The target was acetylornithine deacetylase from Pseudomonadota.

Target sequence: MLDVLHLAPVRPFLCVVGEPTLMQFAVGHKGKASYRTFCRGQEAHSSLAPRAVNAIHLASDFIAELRNSQKRIEQQGSRDEGYDIPYSTVHIGRIDGGKALNIVPNLCTMEFEYRNLPGDNPDVLLEQLRERAEVLVREARQLSGVAAIEIEVMNEYPALETHPSVEAVRMLHAFAEPGTQHIKVSYGTEGGLFAGRLNVPVVVCGPGSIEQAHKPDEFIDESQMDAGERFLQSLLGSLKQ

Starting binder sequence: MPDRLILIIYGRGSSSSARERRVDLAIEELEKAVAEGLSVFESEIPDPDDDEDEDDDDEPSHSYVRILR

Modelled complex:
């Protein structure tokens, strides 16, 4: 039997995630969890609506809880002024329900996302939402046993939080162009995953801007490519010493 | 000077749904390079199927792992 199966996981000194930051060192980014929600009701002709369960009404009540969650976060939650929006956000991006005016809808779907500060936990929010959904469904099931609110996790990634005083980040600063800043970005990367999986410092840094990278005619300024190359050459020089 | 293994991931990432697989593949390449005693190593990581749930870019996605020590 090879003893390689018992080796401890490899732990780099530093992980650099190359995303466009105009060569600034991003030491933090928010996490994200996105959800699809199915609100289910009981169809009927609208003249009998009070005996049915309207899925749009059920979705509306669930939306009220999503909006209340945002208010509580802004009023009582954590803040980090290193971000443009210094708190976690709950955003509903899409809703679709109903087939015809005279039919009580039996389905309304929505998509929402939670973009969280590193110290905020998506599982806590999701549990609170499931508890509220359970209340709404119990009430609706007095009229129809098919009533449901089902929350499906679509995508998620953890936040990144790298303390800027750790040795690895200080080393990067020593190789930085004059004026390089430690920043936090609102978009996500694999940075949080690498940090969790490897338990190492992670920084996001790369040439170009994220705004240009999302356009169909994407390009990176030649000066930014040169800056990226200088950074890599400096890192290589430090490892050879 | 102590060994300082540095992992660099670069290239174009894609959707959130592919991120965990990209991370798994990058760690596999890191472990391979360490087991082979390489000082500098670069490998291409194929990006798993790109669903455009968050980003609507349709460009090809390729990621690279570079390991320096």
């Amino acid at each position: 039997m090879l003893d390689v199966l018992h080796l401890a996981p490899v732990r780099p000194f530093l992980c650099v995630v190359g995303e466009p930051t105009l060569m600034q060192f991003a030491v933090g980014h928010k996490g994200k969890a996105s959800y699809r929600t199915f609100c289910r009701g009981q169809e009927a002709h609208s003249s009998l609506a009070p005996r049915a369960v309207n899925a749009i009404h059920l979705a509306s009540d669930f939306i009220a809880e999503l909006r209340n969650s945002q208010k509580r976060i802004e009023q009582q939650g954590s803040r980090d002024e290193g971000y443009d929006i210094p708190y976690s956000t709950v955003h509903i991006g899409r809703i679709d329900g109903g087939k015809a005016l005279n039919i009580v809808p039996n389905l309304c779907t929505m998509e929402f996302e939670y973009r969280n500060l590193p110290g905020d936990n998506p599982d806590v929010l999701l549990e609170q939402l499931r508890e509220r959904a359970e209340v709404l469904v119990r009430e609706a099931r007095q009229l129809s046993g098919v009533a449901a609110i089902e929350i499906e996790v679509m995508n998620e990634y953890p936040a990144l939080e790298t303390h800027p005083s750790v040795e690895a980040v200080r080393m990067l600063h020593a190789f930085a162009e004059p004026g390089t800043q430690h920043i936090k970005v609102s978009y996500g990367t694999e940075g949080g995953l690498f940090a969790g999986r490897l338990n190492v410092p992670v920084v996001v840094c790369g040439p170009g801007s994220i705004e240009q990278a999302h356009k169909p005619d994407e390009f990176i300024d030649e000066s930014q490519m040169d800056a990226g190359e200088r950074f890599l050459q400096s890192l290589l020089g430090s490892l050879k010493q | 000077m102590p060994d300082r293994l540095i992992l660099i991931i670069y290239g174009r990432g894609s959707s959130s749904s592919a991120r965990e697989r990209r991370v798994d593949l990058a760690i596999e390449e890191l472990e391979k390079a360490v087991a082979e005693g390489l000082s500098v190593f670069e490998s291409e990581i194929p990006d798993p199927d790109d669903d455009e749930d968050e980003d609507d870019d349709d460009e090809p996605s390729h990621s690279y792992v570079r390991i320096l020590r």

Every structure and outcome described here was computed, and none was measured.

## Design 1: S39N

Introduced into the binder, S39N gave a predicted affinity that was conserved. Position 39 lay in a loop, where neither serine nor asparagine made steady contact with the target. Binder L30 lost its contact with target L198 at no evident cost. The starting sequence remained the working design.

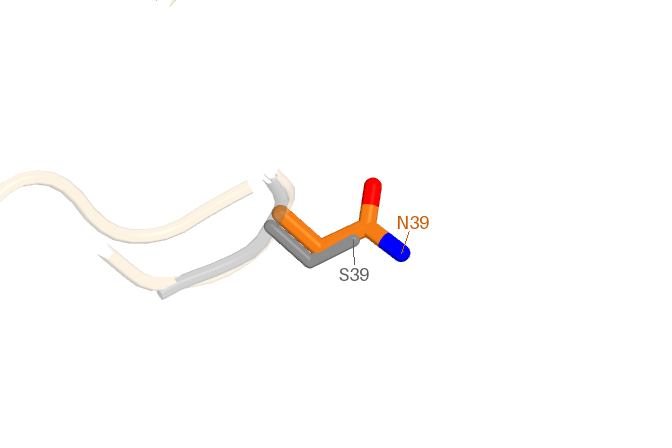
Close-up of S39N, with no target residue near enough to draw; close-ups show the old side chain in gray, the new one in orange and target residues in blue. In every panel, a dashed line is a polar contact in that particular model; some don't hold up in repeat predictions, and the text doesn't count them.

## Design 2: D57E

D57E against the working design was a tie in predicted binding. The mutation lengthened an acidic loop side chain while keeping its charge, and neither form engaged the target consistently. Binder L30 again lost contact with target L198. D57 was retained.

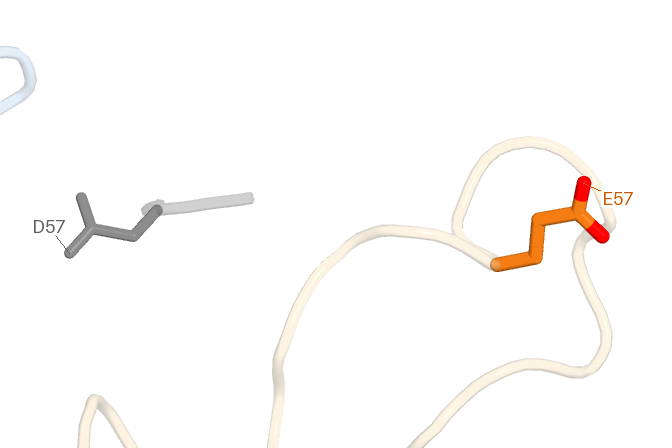
Close-up of D57E, with the old binder superposed on the new pose and no target residue in range.

## Design 3: R19M

R19M appeared to leave predicted affinity for the target higher. In the binder's helix, R19 had hydrogen-bonded to the backbone of target G188 and rested against T189 and E190. Methionine gave up the hydrogen bond, kept the other contacts and reached target Y157 and L193, while binder V23 gained contact with target R197. A flexible, nonpolar side chain probably suited these aromatic and aliphatic neighbors better than a charged group that is costly to strip of water. R19M was carried into the working design.

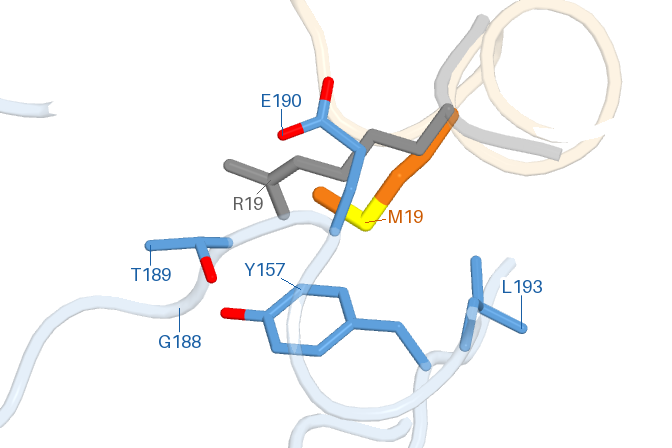
Close-up of R19M with target Y157, G188, T189, E190 and L193.

## Design 4: S39N

With S39N in place, now alongside M19, the binder matched the working design in predicted affinity. The loop residue still had no steady partner on the target. The contact between binder V23 and target R197 disappeared without apparent penalty, and the mutation was not kept.

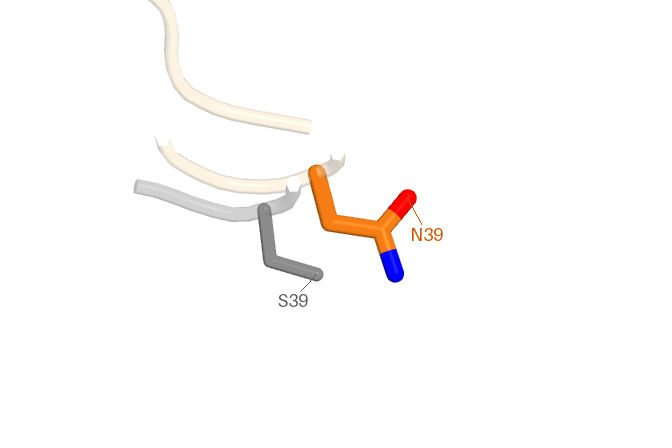
Close-up of S39N, with no target residue near enough to draw.

## Design 5: L30I

Introduced into the binder's helix, L30I gave a predicted affinity that was compromised. L30 had lain against target V10, P12 and L198, whereas isoleucine only grazed F194 and L198. Binder L7, I8 and V23 also lost contacts with target F194, V16 and R197, respectively. Both side chains are hydrophobic and equal in size, so shape was the likely cause: isoleucine branches nearer the backbone and may have filled this patch less well. L30 was retained.

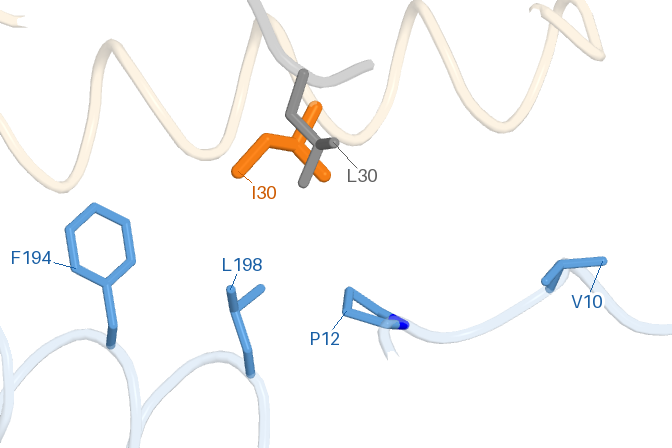
Close-up of L30I with target V10, P12, F194 and L198.

## Design 6: V34A

For V34A versus the working design, computed binding was a tie. Alanine at this helix position still touched target V10, as valine had, suggesting that the extra bulk of valine contributed little. The working design was unchanged.

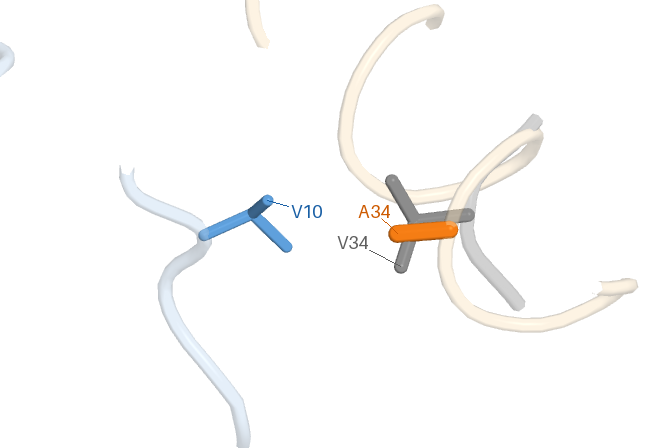
Close-up of V34A with target V10.

## Design 7: V23R

V23R seemed to leave predicted affinity far lower. Binder V23 had nestled among E190, L193, F194 and R197 on a target helix, and the arginine variant could not be placed on the target with confidence. A long, charged side chain plausibly fitted poorly in a site suited to a compact hydrophobe, and would also have been near the like charge of R197. The mutation was discarded.

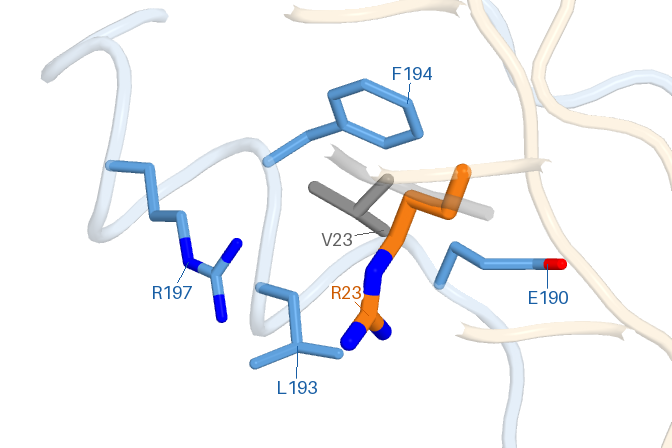
Close-up of V23R, superposed on the earlier design's pose, with target E190, L193, F194 and R197.

## Design 8: S14L

With S14L in place, the binder was predicted to outperform the working design. S14, in a loop just before the helix, had no steady target contact, and leucine only brushed target E190. Elsewhere, binder R22 gained a salt bridge to target E19 and binder E52 a hydrogen bond to target N155, while binder L7 lost contact with target P12. Leucine's own contact hardly explained the gain, which may have come from a subtle repositioning of the binder. S14L joined R19M in the working design.

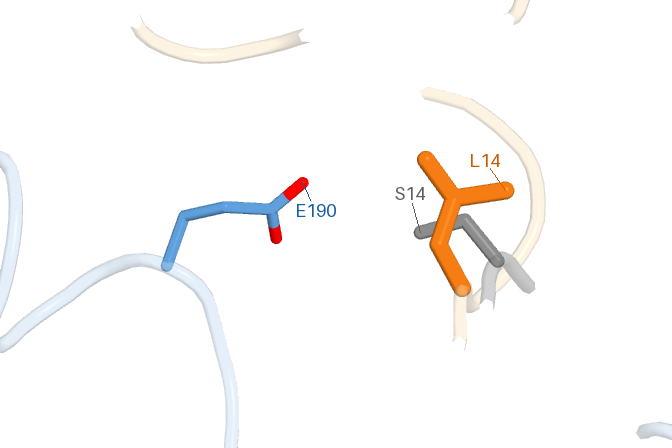
Close-up of S14L with target E190.

## Design 9: S39N

Introduced alongside L14 and M19, S39N gave a modelled affinity that was again conserved. Neither residue held a contact with the target, and the rest of the interface was unaltered. The loop seemed indifferent to this small polar exchange, and S39 was retained.

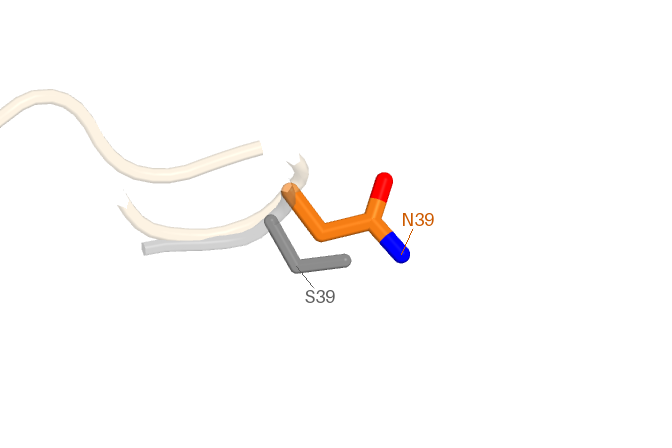
Close-up of S39N, with no target residue in range.

## Design 10: E42V

When E42V was compared with the working design, predicted binding favored the working design by a wide margin. E42, in the binder's second strand, had no steady target contact, yet the valine variant yielded no reliable bound arrangement. The contacts did not explain this result, although an effect on the binder's own fold was possible. E42 was retained.

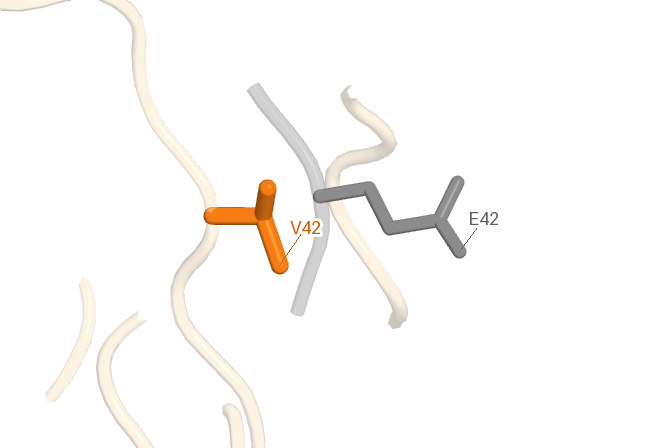
Close-up of E42V, superposed on the earlier design's pose, with no target residue in range.

## Design 11: E52H

E52H appeared to leave predicted affinity where it was. From a binder loop, E52 had hydrogen-bonded to target N155, while histidine found no lasting partner. The bond thus seemed dispensable, as is common where water can replace a polar contact, and was unlikely to explain the benefit of S14L alone. The mutation was not kept.

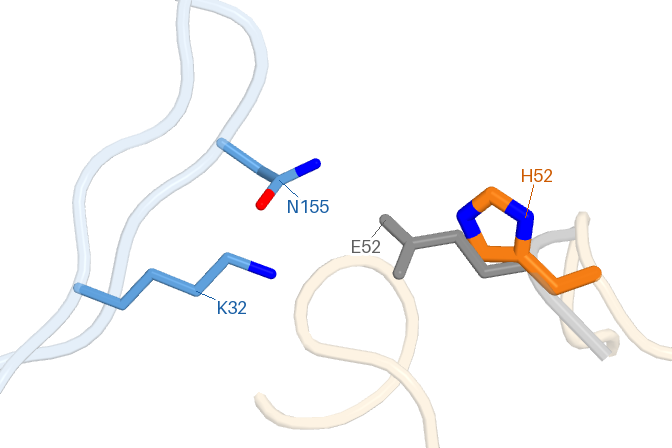
Close-up of E52H with target K32 and N155.

## Design 12: R66Y

With R66Y in place, the binder greatly underperformed the working design in predicted affinity. Both side chains, on the binder's third strand, lay against target L232. Elsewhere, binder S16, R22 and E52 lost their interactions with target Y157, E19 and N155, respectively, while binder M1, M19 and I27 gained contacts with target M171, L193 and F194. The rigid ring may have shifted how the binder sat, though the local contact did not account for so large a drop. R66 was retained.

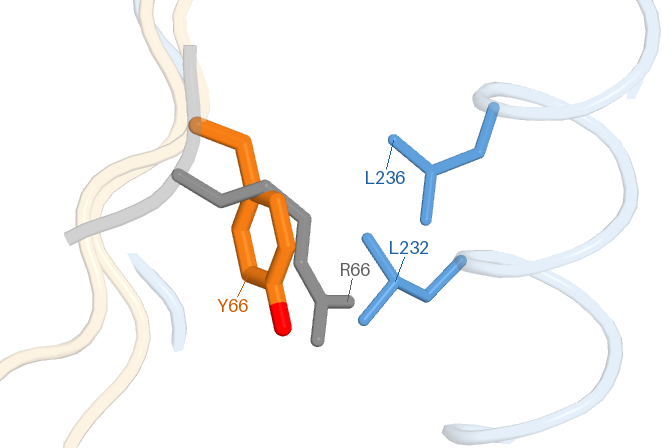
Close-up of R66Y with target L232 and L236.

## Design 13: S16A

Introduced near the start of the binder's helix, S16A gave a predicted affinity that was conserved. Serine had touched target Y157, and alanine touched both Y157 and N155. Either small side chain seemed adequate, with no evident need for the hydroxyl group. The working design kept S16.

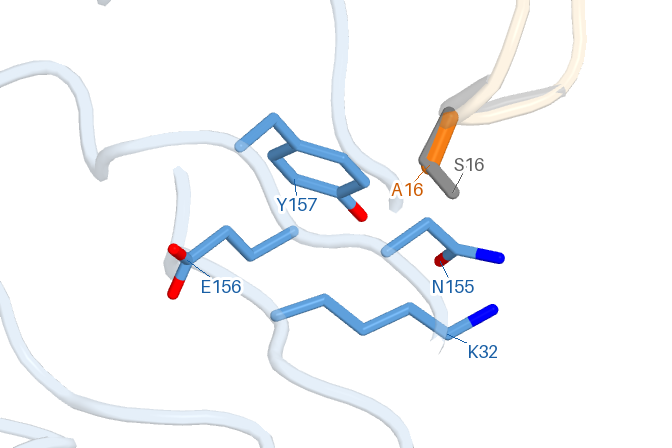
Close-up of S16A with target K32, N155, E156 and Y157.

## Design 14: A26L

For A26L versus the working design, the working design had a large advantage in computed binding. A26, in the binder's helix, had sat against target F194, and with leucine the bound position became uncertain. There was probably room for little more than a methyl group beside the aromatic ring, so even a hydrophobic replacement could have pushed the helix away. A26 was retained.

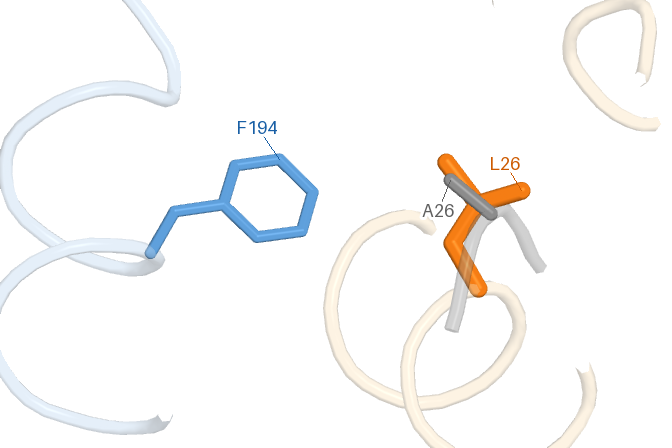
Close-up of A26L with target F194.

## Design 15: R4L

R4L seemed to leave predicted affinity lower. Just before the binder's first strand, R4 had rested on target F13 and formed a salt bridge with target E167. Leucine kept the F13 contact and added one with target L239, but could not pair with the glutamate. The added nonpolar contact apparently did not make up for the lost charge pair, and the mutation was discarded.

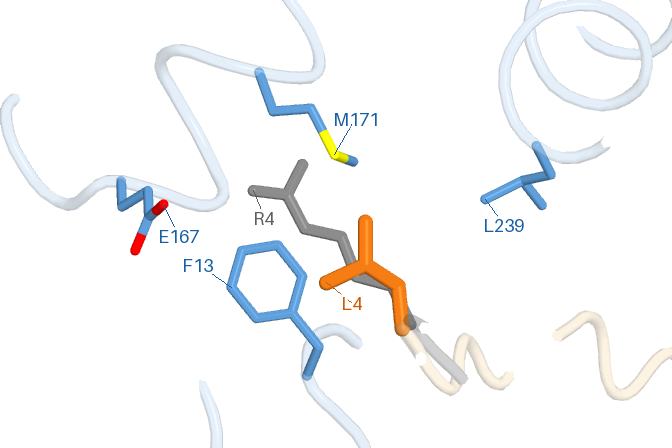
Close-up of R4L with target F13, E167, M171 and L239.

## Design 16: D24Q

With D24Q in place, the binder matched the working design in modelled affinity. The salt bridge from D24, in the binder's helix, to target R197 became a hydrogen bond from glutamine. A neutral polar partner thus appeared sufficient for this arginine. D24 was retained.

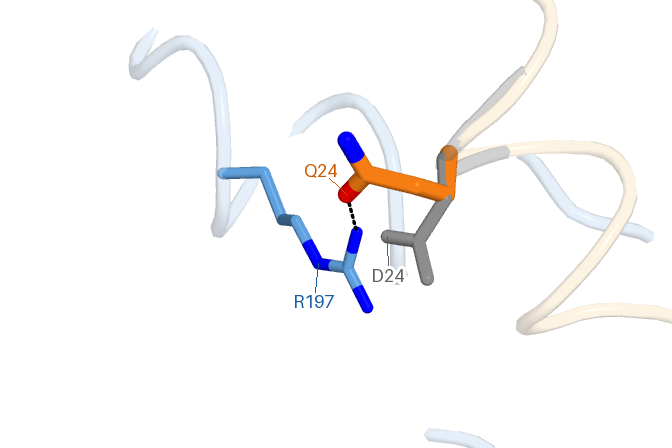
Close-up of D24Q with target R197.

## Design 17: V23N

Introduced into the binder, V23N gave a predicted affinity that was severely compromised. Valine's fit against target E190, L193, F194 and R197 gave way to a complex that could not be modelled with confidence. Asparagine is close to valine in size, so bulk alone was unlikely to explain both this result and that of V23R. The position more probably required a nonpolar side chain, and V23 was retained.

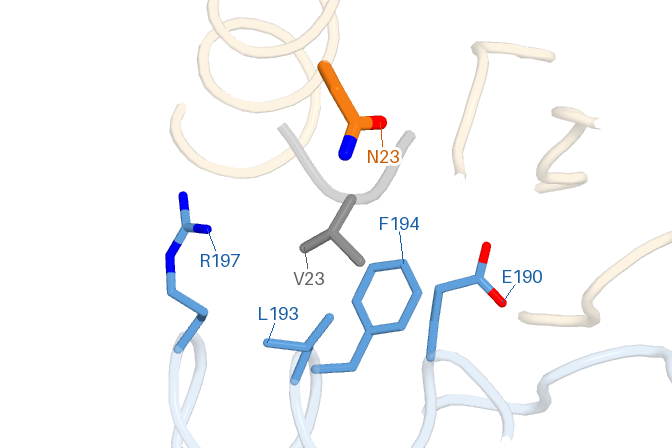
Close-up of V23N, superposed on the earlier design's pose, with target E190, L193, F194 and R197.

## Design 18: I27E

I27E against the working design left the working design far ahead in predicted binding. I27, one helical turn beyond V23, had packed against target R197 and L198. Glutamate made no steady target contact, and the binder adopted a different pose. Although it might have paired with R197, a charge beside L198 was probably a poor substitute for hydrophobic packing. I27 was retained.

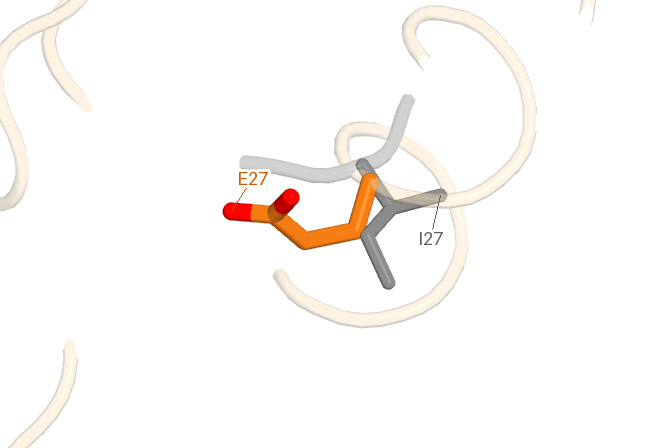
Close-up of I27E, with the old binder superposed on the new pose and no target residue in range.

## Final design and target preferences

The best design overall was S14L+R19M. Its predicted binding was far better than that of the starting binder, and its interface was modelled with confidence.

Final binder sequence: MPDRLILIIYGRGLSSSAMERRVDLAIEELEKAVAEGLSVFESEIPDPDDDEDEDDDDEPSHSYVRILR

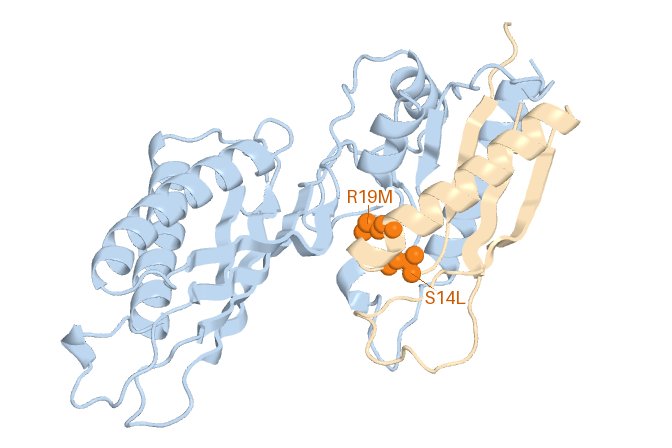
The final complex, with the target in pale blue, the binder in pale orange and the side chains at S14L and R19M as orange spheres.

In the final model, binder L5, L7 and I9 formed backbone hydrogen bonds with target F13, L14, V16 and G18, pairing the first strand with the target. Binder I6 and L68 covered a hydrophobic patch comprising target L14, L235, L236 and L239. These binder residues were not varied, so their importance was inferred from structure alone.

Along the binder's helix, the predictions favored nonpolar side chains of fitting shape: methionine at 19 near target Y157, valine at 23 against L193 and F194, a small alanine at 26 against F194, isoleucine at 27 against L198, and leucine at 30 between P12 and L198. They also favored leucine at binder position 14 and arginine at position 4, opposite target E167. Binder positions 16, 24, 34, 39, 52 and 57 tolerated the substitutions tried. The predictions argued against polar or charged residues at binder positions 23 and 27, added bulk at 26, branching near the backbone at 30 and loss of the charge at 4, as well as E42V and R66Y, whose large effects remained unexplained.